The target is a bacterial AMMECR1 domain-containing protein.

Target sequence: MLKTEQKKLLIKIARDSIASELFDSPLMLPAITDKELLEPRGAFVTLKIKGSLRGCIGTFVTNKPLIEVVSDMAIQAAFHDPRFKPLSPDEFKAIEIEISVLSPLKEISSIEEIEVGTHGIYIIKGPYGGVLLPQVAVEYGWDRIQFLDQTCIKAGLYPGCWKDPDTKILIFSAEIFDETCNQSKGCQ

Starting minibinder sequence: RREMKEFTYKGRTVYYYLINGDDGNTYRFYVQQGDIVFLFDKTVKSEEDLEAYMKFLIKRFGI

Predicted structure:
């Protein structure tokens, strides 16, 4: 779990990265010695304006340190999301930033390790594979078996594919926080 | 500003563009799952490998 100060720093990095691109100013990152922020981690940056999606790009697996991923994905969400025009200077004051930090992938040997509402599932069998994020299972009200079966279907396989001995099952989690982390409360 | 190309397979689209061609062709790909877009960078050696990788991305990560 990231600490409140680590979350605040990541939010600041995301916002400063966007500002640097918008205003052609040098990006001034603090000297970072925090090993958790330097670890390779997948992350997503979500931008909203007045509660509506304005961009959301992330990387699932990476060799880059978390702070670099957050900086890069903030820029990507603001300027390179194919669904939206590049963020304008007028929009900058209105953006709300949310960050999702992914845990490393963990291969499991027992489905009991899966916690619905906590974990995403990545299933691989030969050339087939599929990923469903943790929020998908919560949104549809799935239990563990349903979540596994639906991830199999997403992979282009069949329900119960996760029982096959050559099926690889991996889990990951996401820690989600937003700019309320930089105010007097709101970070969980 | 980059010029994005599109590739469609089984009704799903990958957006992509070349980011580095000096030591091989490194492309950036964008694949949507719900409200989230996954970003991938990959160096490919041929047009055939490029198409195969985009089909792989759509199958594994796309909705």

All structures and effects of edits described here are computed predictions, not measurements.

## Candidate 1: Glu47→Asp + Lys59→Asn

Both edits sit in the binder's helix. Glu47 has no lasting target contact, while the Lys59 backbone hydrogen-bonds to target Lys154. Predicted binding is improved, and this candidate becomes the running best.

Asp47 also stays clear of the target and Asn59 keeps the bond, so the contacts do not explain the gain. Removing a positive charge near target Lys154 may help.

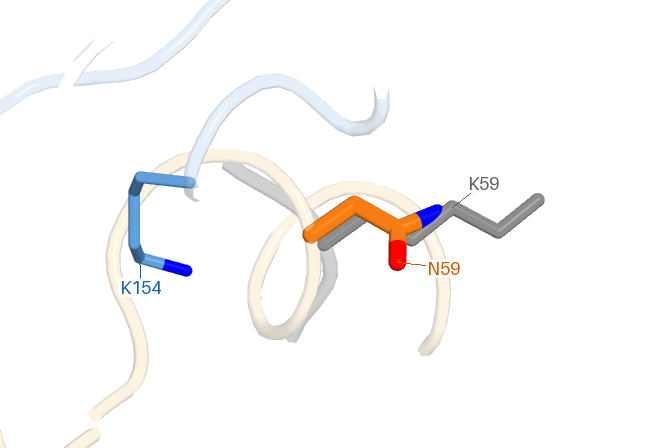
Lys59→Asn beside target Lys154, with the old side chain gray, the new one orange and target residues blue. Here and below, any dashes link polar atoms that lie close in one sampled model; the text goes by what most predictions agree on, which may be fewer bonds.

## Candidate 2: Arg60→Val + Ile63→Gln

The binder's helical Arg60 lies against target Tyr122 and Gly129, hydrogen-bonding to Tyr122 and, backbone to backbone, to Val131. Its terminal Ile63 grazes target Leu132 and Lys154. The pair ranks better and is carried forward.

Val60 keeps the Val131 bond, rests on target Gly129 and Gly130, and adds a backbone bond to Lys154. Gln63 makes only light contact. A compact side chain may suit this glycine surface, though neither edit is tested alone.

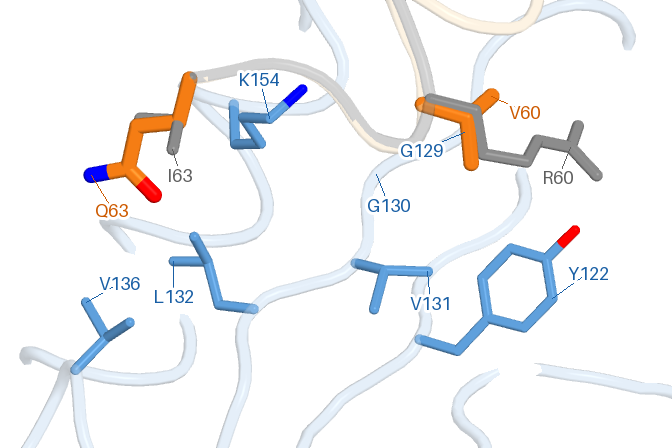
Arg60→Val + Ile63→Gln near target Tyr122, Gly129, Gly130, Leu132 and Lys154.

## Candidate 3: Gln33→Lys

Gln33, on the binder's third strand, hydrogen-bonds to the backbone of target Val131 and Leu133 and lies against Leu132 and Leu133. With lysine, predicted affinity is much lower.

Lys33 loses these contacts and sits near target Lys154. Glutamine's amide can both donate and accept hydrogen bonds, whereas lysine's side chain only donates, and charge repulsion probably adds to the cost.

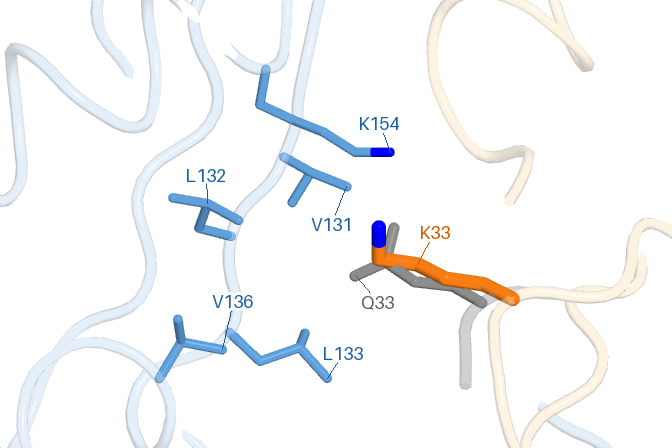
Gln33→Lys with target Val131, Leu132, Leu133 and Lys154.

## Candidate 4: Gln33→Phe + Phe38→Leu

Binder Gln33 bonds to the target backbone, while Phe38, on the fourth strand, nestles among target Phe44, Phe60 and Leu133. This candidate ranks worse than the running best.

Phe33 touches target Val131 and Leu133 without hydrogen bonds, and Leu38 reaches only Phe44. Either the missing bonds or a poorly filled hydrophobic patch could be responsible.

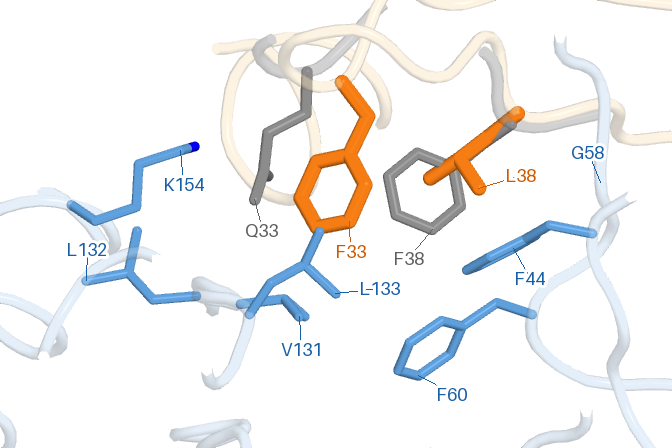
Gln33→Phe + Phe38→Leu among target Phe44, Phe60, Val131 and Leu133.

## Candidate 5: Arg12→Tyr + Gln63→Tyr

Arg12, on the binder's second strand, holds a positive charge near target Lys154, and Gln63 brushes target Leu132, Val136 and Tyr140. Predicted binding is essentially unchanged, and neither edit is kept.

Tyr12 has no lasting contact, while Tyr63 settles against all four of those target residues. Added contact at a chain end, which may be mobile, need not bring a benefit.

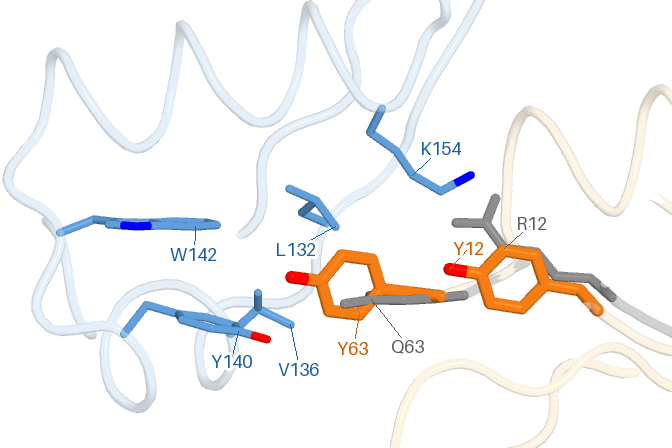
Arg12→Tyr + Gln63→Tyr with target Leu132, Val136, Tyr140 and Lys154.

## Candidate 6: Ile36→Tyr

Ile36, on the binder's fourth strand, contacts target Phe44, Cys56 and Leu133. The edit is predicted to improve binding and joins the running best.

Tyr36 keeps those partners and also reaches target Gln135, although some packing elsewhere is lost. The gain may come from the ring's longer reach or from removing isoleucine's branched bulk near the backbone.

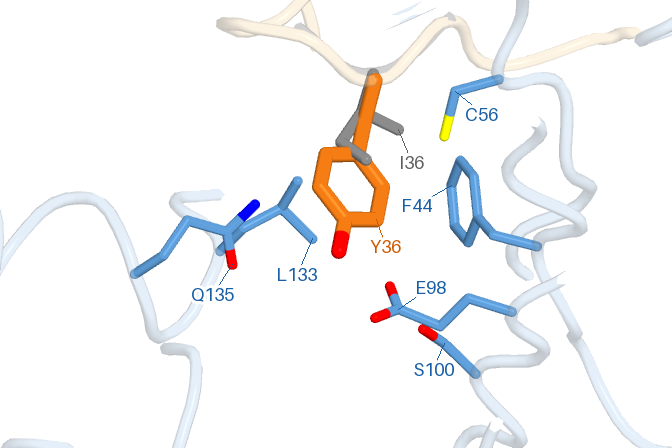
Ile36→Tyr with target Phe44, Cys56, Leu133 and Gln135.

## Candidate 7: Gly62→Gln

Gly62 follows the binder's helix, and its backbone hydrogen-bonds to target Lys154. Predicted binding is far weaker with glutamine.

The bond survives, but binder Gln33 loses contact with target Leu132. The local contacts explain little; a long side chain may disturb how the end of the helix sits.

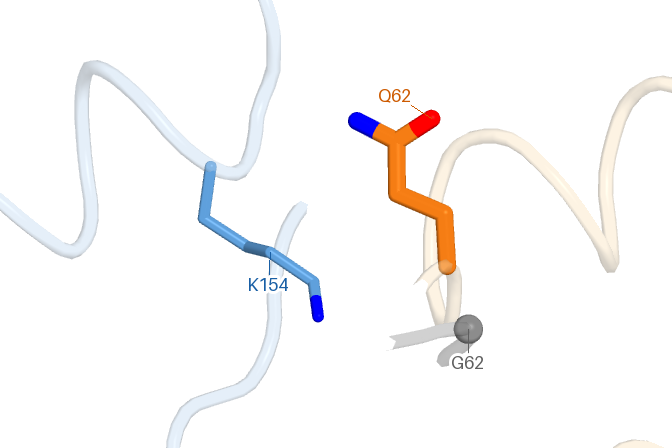
Gly62→Gln beside target Lys154.

## Candidate 8: Arg1→Met + Met4→Lys

In the binder's opening loop, Arg1 rests on target Pro86 and Met4 on target Pro82. The candidate ranks about level with the running best, which stays in place.

Met1 has no stable contact, and Lys4 hydrogen-bonds to the backbone of target His80. The new bond may offset the lost packing, or this edge may matter little.

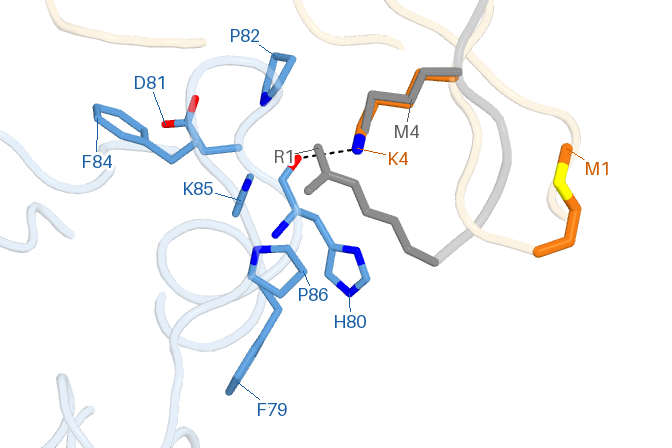
Arg1→Met + Met4→Lys near target His80, Pro82 and Pro86.

## Candidate 9: Arg1→Trp

Binder Arg1, which touches target Pro86, now changes alone. Predicted affinity is about the same, and arginine stays.

Trp1 only skims target His80 and Pro86, suggesting that there is no pocket here to bury a large ring.

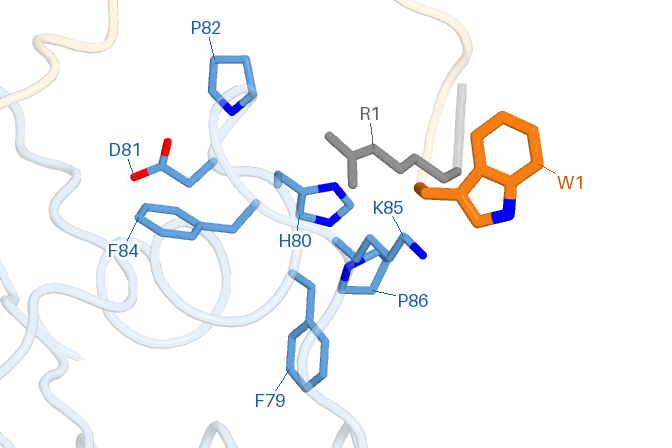
Arg1→Trp near target His80 and Pro86.

## Candidate 10: Gln33→Glu + Leu39→Ala

Binder Gln33 bonds to target Val131 and Leu133. Leu39, on the fourth strand, contacts target Ile57 and Gln76 and pairs its backbone with Gly58. Predicted binding is sharply reduced.

Glu33 trades its hydrogen bonds for a salt bridge with target Lys154. Ala39 keeps the pairing and gains contacts with target Thr59 and Met73, but leaves Ile57 and Gln76. Binder Arg28 also forms a salt bridge, with target Asp72. The new charge pairs apparently cannot replace what the two edits remove.

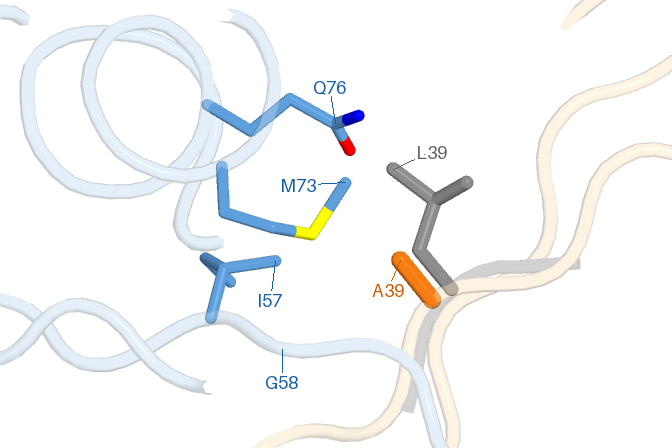
Leu39→Ala with target Ile57, Gly58, Met73 and Gln76.

## Candidate 11: Tyr36→Ala + Gly62→Ala

Binder Tyr36 spans target Phe44, Cys56, Leu133 and Gln135, and Gly62 bonds to target Lys154. Predicted binding is roughly unchanged, so the running best stands.

Ala36 touches only target Phe44, and Ala62 keeps the backbone bond. Unless the edits offset each other, the ring is dispensable and position 62 tolerates a methyl group. Tyrosine's earlier gain may therefore owe something to removing isoleucine.

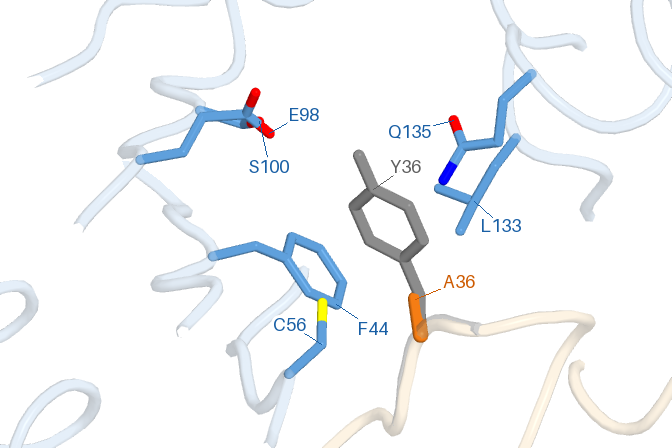
Tyr36→Ala with target Phe44, Cys56, Leu133 and Gln135.

## Candidate 12: Phe38→Lys + Val60→Ile

Binder Phe38 sits among target Phe44, Phe60 and Leu133, while binder Val60 covers target Gly129 and Gly130. The pair ranks far worse.

Lys38 retains only target Phe44. Ile60 touches target Tyr122 and Gly129 but loses the backbone bond to Val131, and binder Gln33 loses much of its hold. A charge in a hydrophobic patch is a likely cost, though the larger isoleucine may contribute.

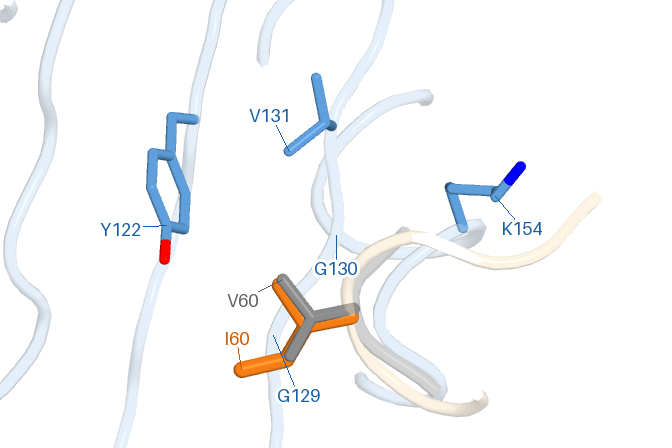
Val60→Ile with target Tyr122, Gly129, Gly130 and Val131.

## Candidate 13: Phe38→Tyr

This edit adds a hydroxyl to the binder ring that contacts target Phe44, Phe60 and Leu133. It is predicted to impair binding.

Tyr38 keeps all three partners, while binder Gln33 slips off target Leu132. The hydroxyl probably sheds water without gaining a hydrogen bond in return. A preference for a nonpolar ring would also fit the leucine and lysine candidates.

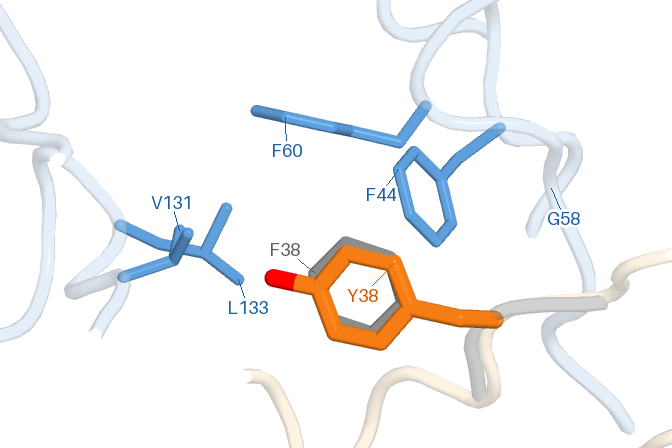
Phe38→Tyr among target Phe44, Phe60 and Leu133.

## Candidate 14: Asn59→Tyr + Val60→Thr

Both binder residues bond through their backbones to target Lys154, and Val60 also engages target Gly129, Gly130 and Val131. Predicted affinity barely moves, and the edits are not retained.

Those contacts persist. Tyr59 adds packing against target Gly156, and Thr60 hydrogen-bonds to the backbone of target Gly129. Threonine closely matches valine in shape, which may be what this site needs.

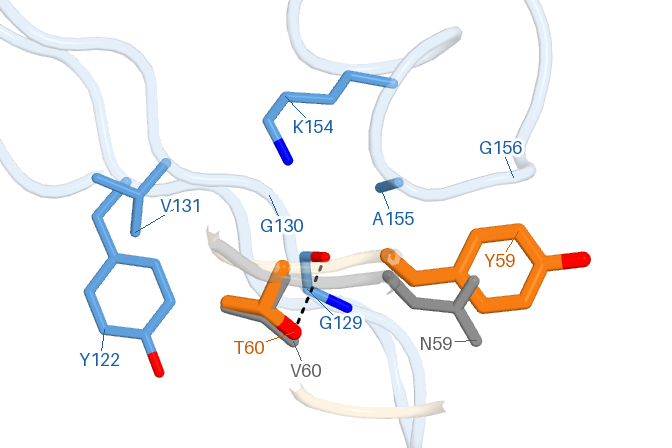
Asn59→Tyr + Val60→Thr with target Gly129, Gly130, Lys154 and Gly156.

## Candidate 15: Arg1→Lys + Leu39→Asp

Binder Arg1 touches target Pro86, and Leu39 lies against target Ile57 and Gln76. Predicted binding is weaker.

Lys1 makes no lasting contact. Asp39 keeps its backbone pairing and touches target Ile57 and Met73, but approaches the like-charged Asp72. Since position 1 tolerates other edits, repulsion at position 39 is the likelier cause.

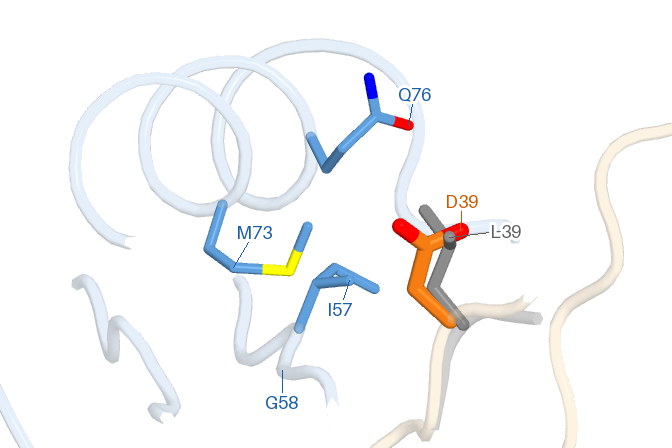
Leu39→Asp with target Ile57, Gly58, Met73 and Gln76.

## Candidate 16: Arg1→Gln

The edit removes the charged binder side chain that rests on target Pro86. The ranking hardly changes, and arginine is retained.

Gln1 has no stable partner, further suggesting that this contact contributes little.

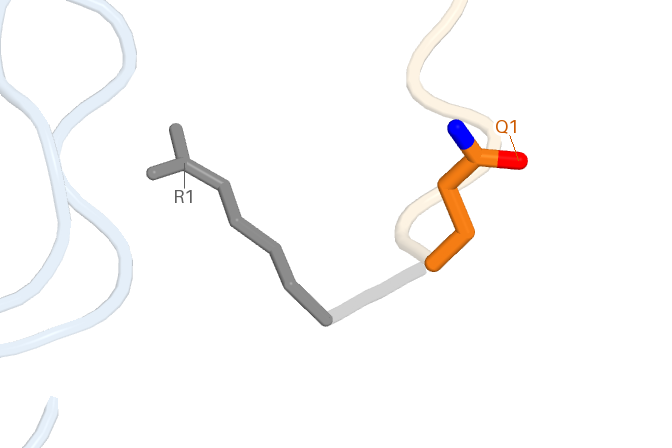
Arg1→Gln, with the old binder overlaid on the new pose and no target residue near enough to draw.

## Candidate 17: Gly62→Arg

Binder Gly62 meets target Lys154 through a backbone hydrogen bond. With arginine, predicted affinity is far lower.

Arg62 preserves that bond, but binder Gln33 loses its packing against target Leu132 and its bond to Leu133. Neutral glutamine is also very costly here, so size is a likelier explanation than charge.

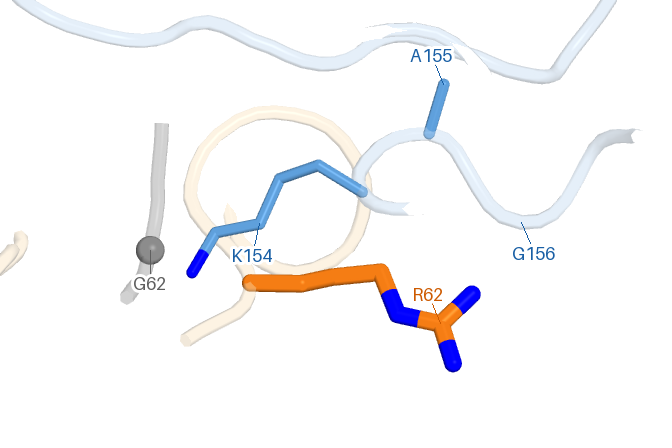
Gly62→Arg beside target Lys154, Ala155 and Gly156.

## Candidate 18: Arg28→Tyr

Arg28, on the binder's third strand, lightly touches target Gln76. Predicted binding is practically unchanged, and the edit is dropped.

Tyr28 makes the same glancing contact, so the position appears peripheral.

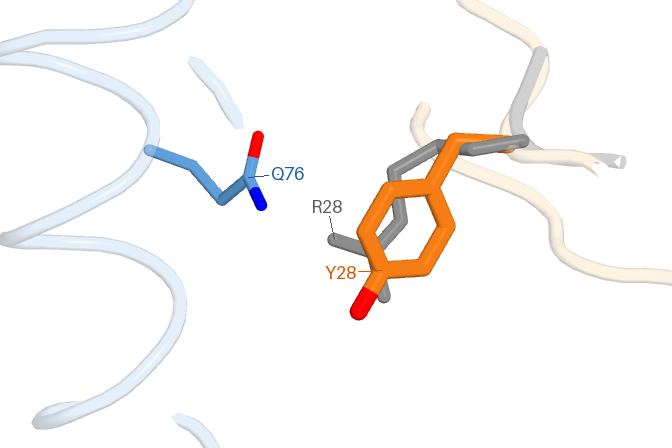
Arg28→Tyr beside target Gln76.

## The final design and what the target favors

Candidate 6 is the overall best and ranks far better than the start. It carries Ile36→Tyr + Glu47→Asp + Lys59→Asn + Arg60→Val + Ile63→Gln.

Final sequence: RREMKEFTYKGRTVYYYLINGDDGNTYRFYVQQGDYVFLFDKTVKSDEDLEAYMKFLINVFGQ

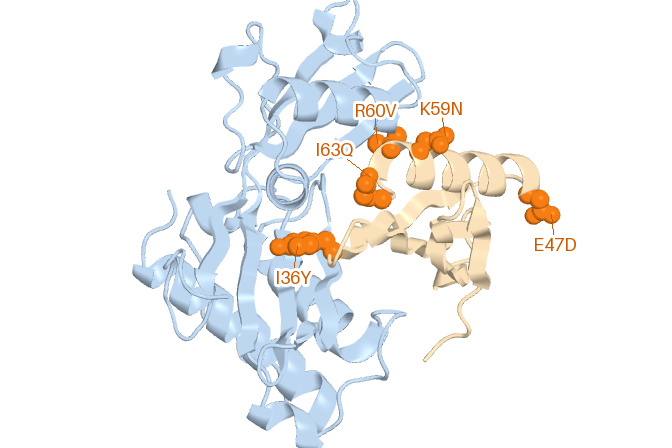
The final complex, with the target pale blue, the binder pale orange and side chains that differ from the start as orange spheres.

The predictions favor a binder strand whose Val37 and Leu39 pair with the target backbone at Cys56 and Gly58. Along it, they prefer phenylalanine at position 38 and, judging from paired edits, leucine at 39. Tyrosine outranks isoleucine at 36, although its ring may not be essential.

Around target Val131 and Lys154, they favor a binder with a neutral, hydrogen-bonding glutamine at 33, a compact valine or threonine at 60, and glycine or perhaps alanine at 62. Binder positions 1, 4, 12, 28 and 63 appear tolerant. The predictions argue against a charge at 33, a polar group at 38, an acid at 39 and a long side chain at 62.